Student: One leucine on the target, a YaaR family protein from Thermicanus, is touched by both helices of our 63-residue starting minibinder. What surrounds it?

Target: MIEIVKHREAILQMKISRGSQKKEITSSFSLRTVRSSNGPAFDDLLEEKEEEQGARRLKSLLAEIEDQGGKLTLTRTLEDLNRYKKLVREFLDEALSQALRVEERVGSTYRGRMKVYRLVEEIDIHLARLTEEILRNQSEGLVLLEEIGEIKGLLINYFV

Starting binder: SELARRIRSLRDEKETLKTKLEAAKEQLKGDPDELREIEAIADRMLARLDREIAELERKKRAQ

Modelled complex:
Amino acid sequence: MIEIVKHREAILQMKISRGSQKKEITSSFSLRTVRSSNGPAFDDLLEEKEEEQGARRLKSLLAEIEDQGGKLTLTRTLEDLNRYKKLVREFLDEALSQALRVEERVGSTYRGRMKVYRLVEEIDIHLARLTEEILRNQSEGLVLLEEIGEIKGLLINYFV
Amino acid sequence: SELARRIRSLRDEKETLKTKLEAAKEQLKGDPDELREIEAIADRMLARLDREIAELERKKRAQ
Repeated sequence: MIEIVKHREAILQMKISRGSQKKEITSSFSLRTVRSSNGPAFDDLLEEKEEEQGARRLKSLLAEIEDQGGKLTLTRTLEDLNRYKKLVREFLDEALSQALRVEERVGSTYRGRMKVYRLVEEIDIHLARLTEEILRNQSEGLVLLEEIGEIKGLLINYFV
Repeated sequence: SELARRIRSLRDEKETLKTKLEAAKEQLKGDPDELREIEAIADRMLARLDREIAELERKKRAQ
């Protein structure tokens, strides 16, 4: 239930977050469509640059997630958990945004959007378990490490 | 008795969880979606604790 609401909100945030992404997707889409008159080779170069920048953004977010995961295992606070979750959601939002852009270009045979949805479902399970551990008021660190490792593995596997 | 100690421990855990939830409400005032998620998880944990306490209390009465 909560996973589905978070999933729909992530999709809505991507469409509504024009304020935080206003300089990016909508304007770039219109400009890129008009610029397709520049010929195939120029459009291919622009797509390669955009894909490279997208990969760098995901890699940067993954590094931030790893750093915050380390902090969370030390502090075990709700505040650090919330920061960790927000970074993970930023990764998933960026991954979904990139997948939707490719789907618009390639068509419904592209499976990237569904790959991200499945990743979100798996990540939500582990985030819920992390939250339970923080709320349990126990000093056991092994469960936190295990769940952070599972999330890291899922994100790394997606990034490839 | 062992049952009485376990029941007391679970009740203490329940009160600790309630205190953490009240603190979370203050910390997460600006993030209602996250607060809803935390509340849902905490409610499930409380329900599990209540069921376990009820089971142990039944066992204690049967002694």

Tutor: That is Leu135, on a target helix with Ala128, Thr131, Glu132 and Arg136. Another target helix presents Leu78, Asn82 and a positive patch of Lys85, Lys86 and Arg89. Every structure and effect we discuss comes from a computed prediction of the interface, not from measurement.

Student: What does E34Y+R44F+M45W, all in the binder's second helix, do?

Tutor: It ranks far lower than the start, with no reliable binding pose. Binder Glu34 originally forms salt bridges with target Lys85 and Arg89, Met45 lies against target Glu132, Leu135 and Arg136, and Arg44 has no steady partner. Lost charge pairing or added aromatic bulk could be responsible.

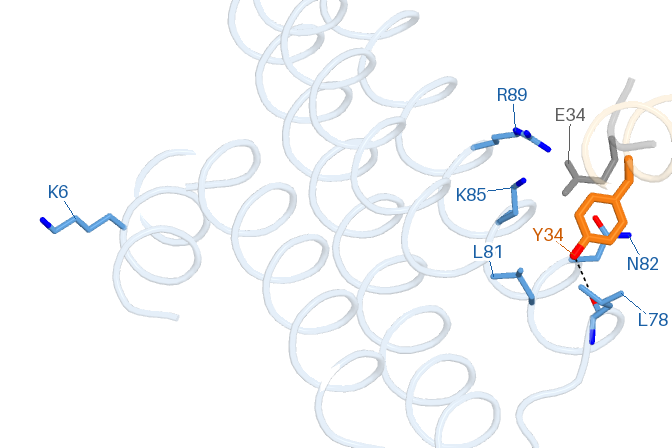
E34Y is shown near target Asn82, Lys85 and Arg89, with the old side chain gray, the new one orange and target residues blue. Here and below, any dashes link polar atoms that lie close in one sampled model; the description keeps to bonds found in a majority of the models.

Student: And E34S+I41W, on the same helix?

Tutor: A large predicted loss, so the start remains the current lead. The variant cannot be placed with confidence. Serine lacks the charge for Glu34's salt bridges, and tryptophan may be too big where Ile41 meets target Ala128, Thr131 and Glu132.

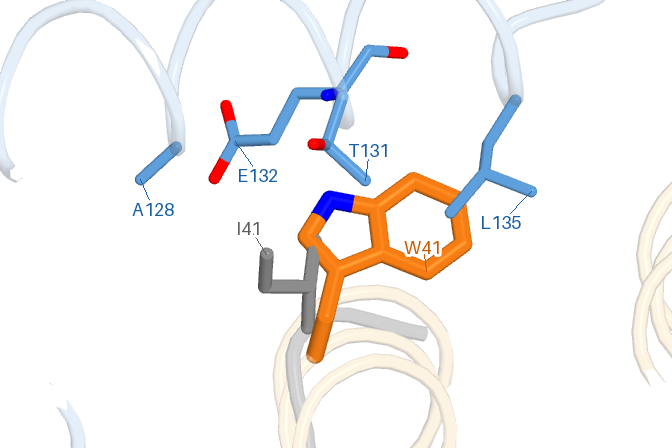
I41W is overlaid on the earlier design's pose, beside target Ala128, Thr131, Glu132 and Leu135.

Student: What about L17I+E37D, one replacement in each helix?

Tutor: The modelled interaction gets stronger, and this becomes the current lead. Ile17 only grazes target Leu135, where Leu17 rested against it. The shorter Asp37 keeps the salt bridge to target Lys85 and loses the one to Arg89, while touching Glu3 and hydrogen bonding to the Met1 backbone. Elsewhere, binder Glu13 pairs with target Arg136, and binder Leu28 meets target Asn82. The added contacts may explain the gain, but neither replacement can take sole credit.

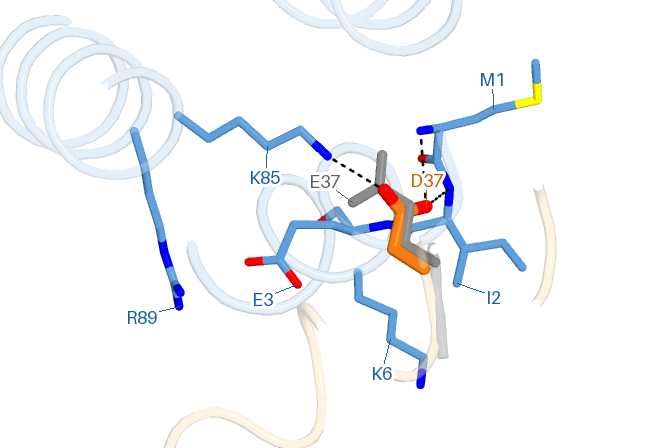
E37D is shown with target Met1, Glu3, Lys85 and Arg89.

Student: How does M45W fare alone?

Tutor: It is predicted to weaken binding greatly, leaving no dependable pose. Flexible methionine can follow the surface formed by target Glu132, Leu135 and Arg136, which a broad, rigid ring system probably cannot.

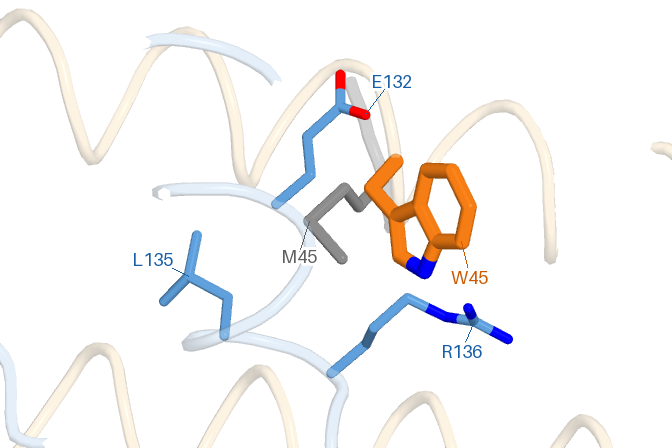
M45W is shown beside target Glu132, Leu135 and Arg136.

Student: And E34R alone?

Tutor: It ranks far below the current lead. Binder Glu34 touches target Asn82 and pairs with Lys85. The variant's placement is uncertain, but putting a positive charge opposite the positive patch plausibly turns attraction into repulsion.

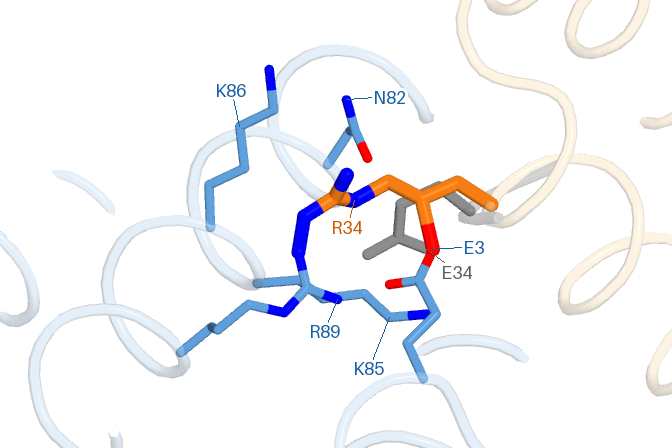
E34R is shown with target Asn82, Lys85, Lys86 and Arg89.

Student: What happens with I38V, in the second helix?

Tutor: A predicted gain, which is carried forward. Valine is one carbon smaller, yet keeps target Leu135 and adds Leu78. Binder Gln27 gains hydrogen bonds to the target backbone at Leu78 and Glu79, and binder Asp37 meets target Ile2, although binder Lys20 loses its bond to the backbone of target Ile134. The smaller hydrophobic side chain may let the helices settle more snugly.

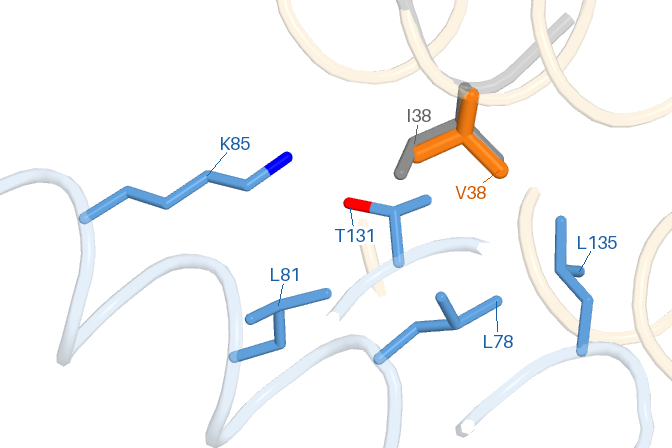
I38V is shown among target Leu78, Thr131 and Leu135.

Student: How about I17K+L28Q+I41L?

Tutor: This is expected to be a much weaker binder, and no trustworthy pose emerges. In the current lead, Ile17 brushes target Leu135, Leu28 rests on target Leu78 and Asn82, and Ile41 on target Thr131. Making two first-helix positions polar beside those leucines is a plausible cause, though not an isolated one.

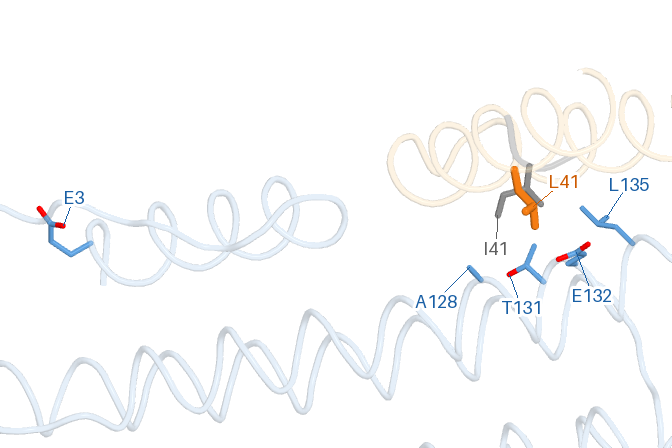
I41L is shown near target Ala128, Thr131, Glu132 and Leu135.

Student: And Q27E+A42W+M45V?

Tutor: The modelled interaction gets far weaker, without a clear arrangement. Glutamate cannot donate the hydrogen bonds that Gln27 gives the target backbone at Leu78 and Glu79. Tryptophan may crowd target Leu135, which Ala42 just reaches, and valine may be too short to cover Met45's site. Any of these could matter.

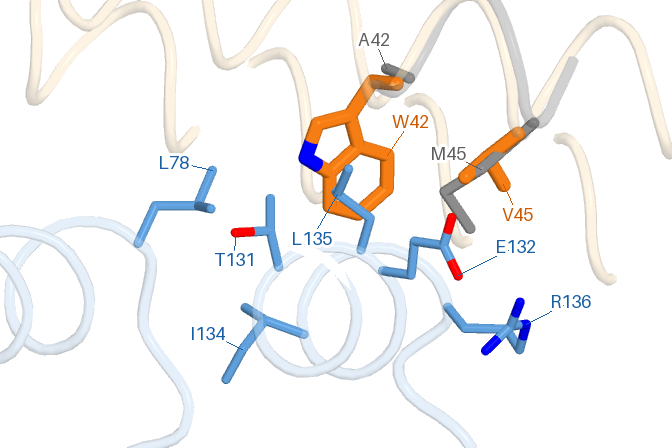
M45V and A42W are overlaid on the earlier design's pose, near target Glu132, Leu135 and Arg136.

Student: What does K20N+A24G+K60L do?

Tutor: It is predicted to strengthen binding, and all three replacements join the current lead. In the first helix, Lys20 lay against target Leu135 and Asn137; Asn20 still touches Leu135 and also hydrogen bonds to its backbone, a job that suits a short amide. Gly24, like alanine, only skims target Leu78, and position 60 has no steady contact either way. Binder Ile17 now rests on Leu135 and Val38 adds target Thr131, while Asp37 leaves target Ile2. A closer fit around Leu135 seems likely, but the credit belongs to the set.

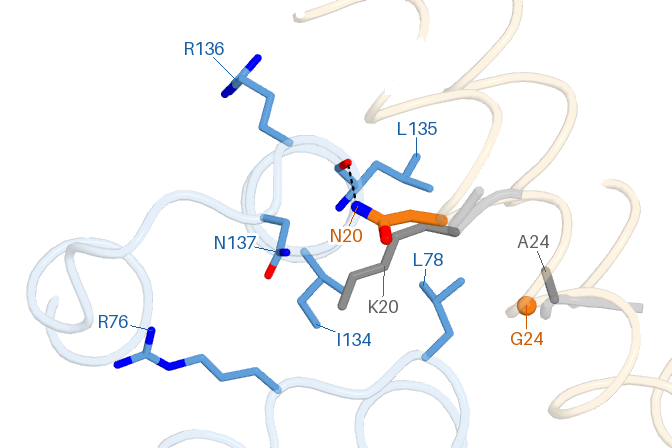
K20N and A24G are shown with target Leu78, Ile134, Leu135 and Asn137.

Student: What about I41L by itself?

Tutor: It ranks about level, so Ile41 stays. Leucine keeps target Thr131 and trades Ala128 for Glu132, apparently an even exchange between side chains of equal size. That points toward I17K or L28Q as the trouble in the earlier variant containing I41L.

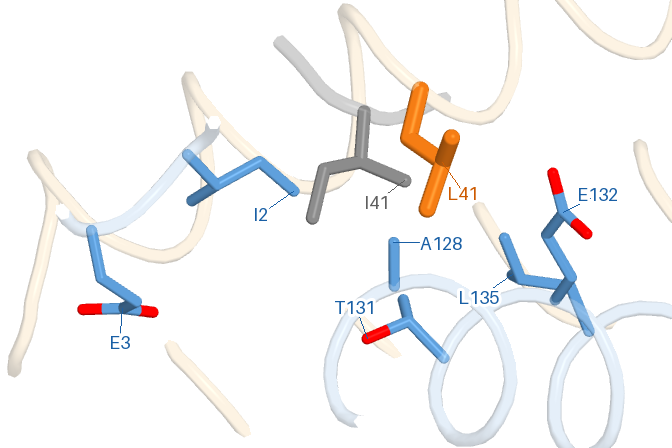
I41L is shown against target Ala128, Thr131 and Glu132.

Student: And N20W+V38W?

Tutor: A large predicted loss, with no credible pose. Binder Asn20 and Val38 both touch target Leu135, and Val38 also meets target Leu78 and Thr131. Two tryptophans probably overfill this closely fitted region, and the asparagine's backbone bond may go too.

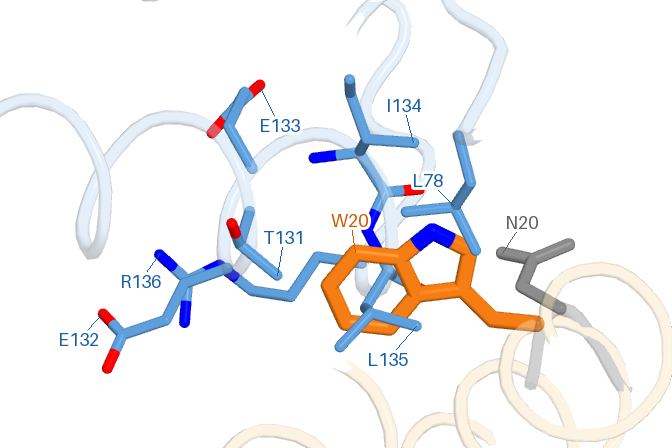
N20W is overlaid on the earlier design's pose, near target Ile134, Leu135 and Arg136.

Student: How does E13L+V38E compare?

Tutor: It ranks lower. Leu13, in the first helix, keeps Glu13's contact with target Arg136 and adds Gln138. Glu38 gains a salt bridge to target Lys85 and still touches Thr131, but gives up Leu78 and Leu135. The new charge pair seemingly does not repay the lost hydrophobic packing.

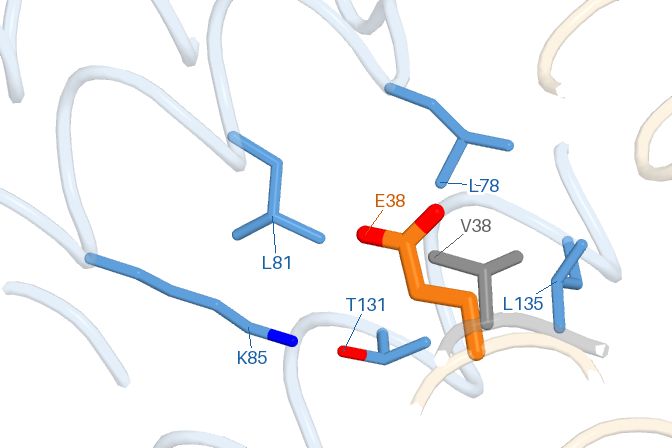
V38E is shown with target Leu78, Lys85, Thr131 and Leu135.

Student: What about I41F?

Tutor: The modelled interaction gets weaker. Phenylalanine keeps target Ala128 and Thr131 and adds Glu132, and binder Asn20 gains a bond to the backbone of target Ile134. However, binder Val38 loses Thr131, while binder Glu34 loses its packing against target Lys85 and comes near the negative target Glu3. The ring may shift the binder at its neighbours' expense.

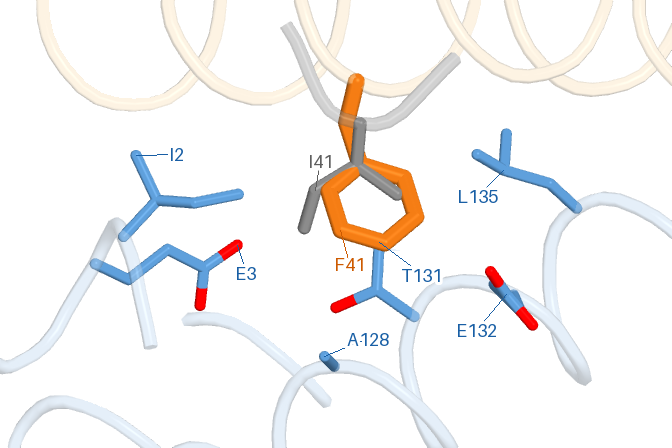
I41F is shown beside target Glu3, Ala128, Thr131 and Glu132.

Student: And N20L+M45R?

Tutor: It is predicted to weaken binding sharply, and its placement is unresolved. Leucine's side chain cannot reproduce Asn20's hydrogen bond to target Leu135, and arginine would put a positive charge where Met45 touches target Arg136. Both could contribute.

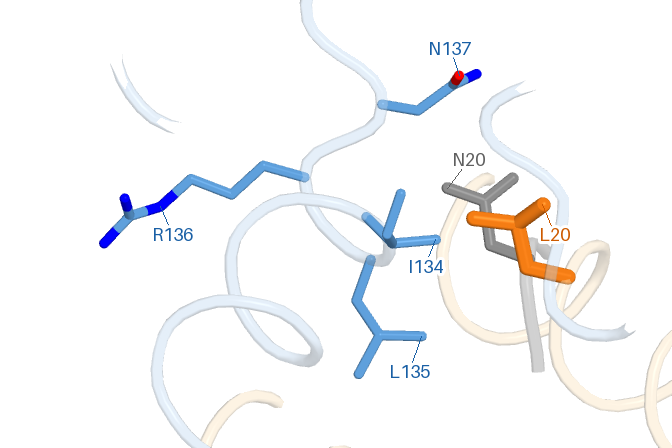
N20L is shown with target Ile134, Leu135, Arg136 and Asn137.

Student: What does G24W do in the first helix?

Tutor: It is expected to give a weaker binder. Where glycine hardly reaches target Leu78, tryptophan contacts Leu78, Leu81, Ile134 and Leu135. Yet binder Ile17 loses Leu135, and binder Gln27, though now resting on Leu78, loses its hydrogen bonds to the target backbone. The ring may act as a wedge, so more hydrophobic contact need not mean a better fit.

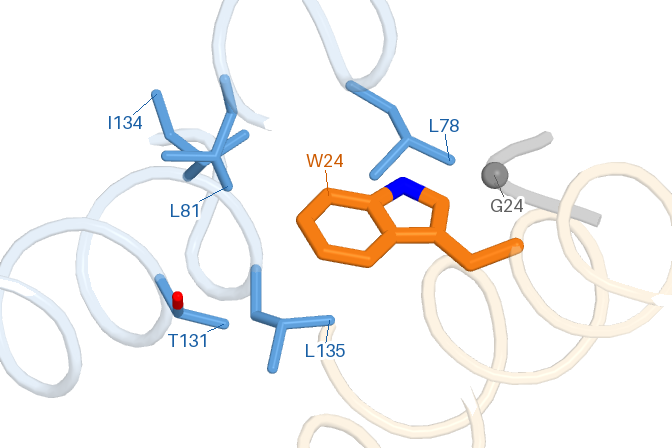
G24W is shown among target Leu78, Leu81, Ile134 and Leu135.

Student: How about E13D+A40V+M45R?

Tutor: It ranks far lower. The shorter Asp13 loses target Arg136, and position 40 has no steady contact before or after. Arg45 pairs with target Glu132, which binder Ile41 now touches too, but it sits near the positive Arg136 and lacks methionine's packing on Leu135. That makes M45R the likeliest cause, though it is not isolated.

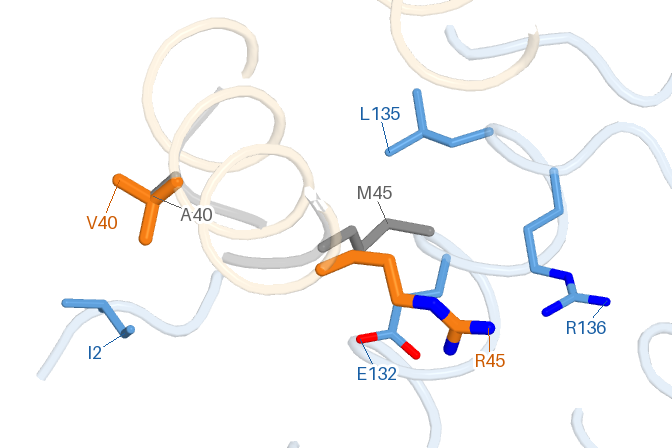
M45R and A40V are shown with target Ile2, Glu132, Leu135 and Arg136.

Student: And T16S+D37E?

Tutor: Predicted binding is essentially unchanged, so neither is kept. Binder Thr16 only brushes target Leu135, Arg136 and Asn137, whereas Ser16 hydrogen bonds to the Arg136 backbone. Glu37 loses the salt bridge to target Lys85 and lies against Ile2 and the like-charged Glu3, and binder Ile41 leaves target Ala128. Gains and losses may cancel.

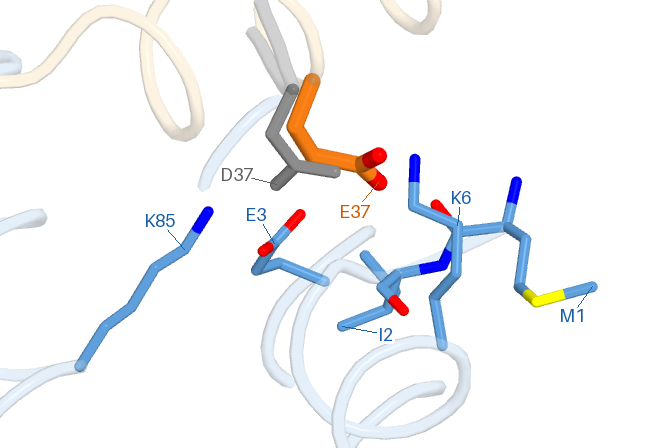
D37E is shown near target Ile2, Glu3 and Lys85.

Student: What happens with D33E+E34K, early in the second helix?

Tutor: The modelled interaction gets much weaker. Position 33 has no steady partner in either form. Lys34 keeps target Asn82 but loses Glu34's salt bridges to Lys85 and Arg89. As with E34R, the positive patch appears to need an acid opposite it.

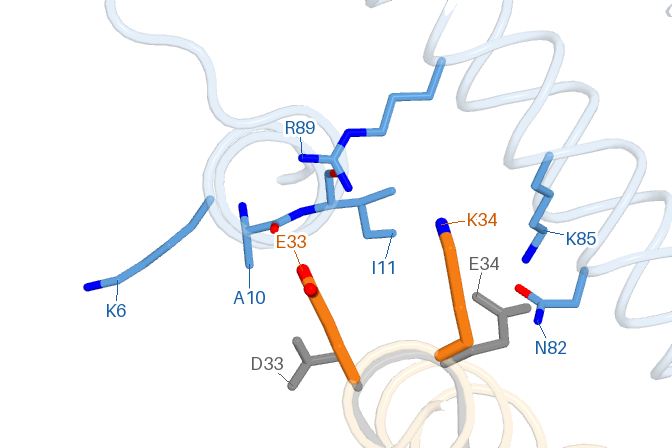
E34K and D33E are shown with target Asn82, Lys85 and Arg89.

Student: And R44K, further along that helix?

Tutor: It ranks about the same, and the current lead stands. Neither side chain holds a steady target contact, and the charge is preserved, which probably explains the indifference.

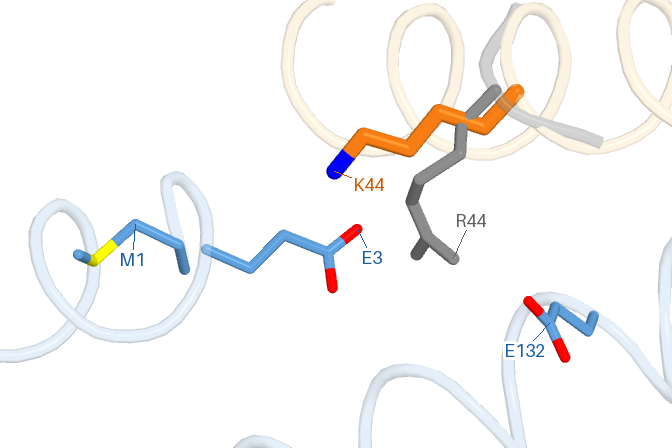
R44K is shown with target Met1, Glu3 and Glu132.

Student: Which design comes out best overall?

Tutor: The one carrying L17I+K20N+A24G+E37D+I38V+K60L. It ranks far higher than the start, and its interface is predicted with confidence.

Final binder: SELARRIRSLRDEKETIKTNLEAGKEQLKGDPDELRDVEAIADRMLARLDREIAELERKLRAQ

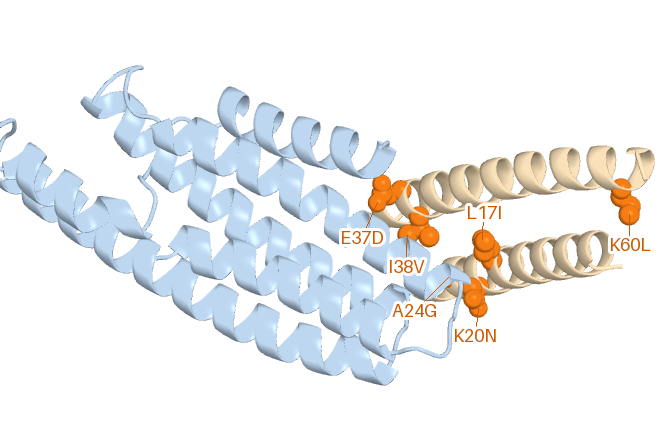
The whole final complex is shown with the target pale blue, the binder pale orange and side chains that differ from the start as orange spheres.

Student: So what does this target want from a binder?

Tutor: The predictions favor modestly sized hydrophobic side chains around target Leu135, Leu78 and Thr131: binder Ile17, Leu28, Val38, isoleucine or leucine at 41, and flexible Met45. Of the retained replacements, only I38V shows a predicted gain on its own. The favored design also has amides at binder positions 20 and 27 bonding to the target backbone. Its acids, Asp31, Asp37 and especially Glu34, face the target's positive patch, while its Arg48 pairs with target Glu132.

The predictions disfavor a positive charge at binder position 34 and large aromatics at 24, 41 or 45. Less certainly, because those replacements come in combinations, they also disfavor charges at 17, 38 or 45. They reward a close overall fit more than new contacts made at the cost of existing ones.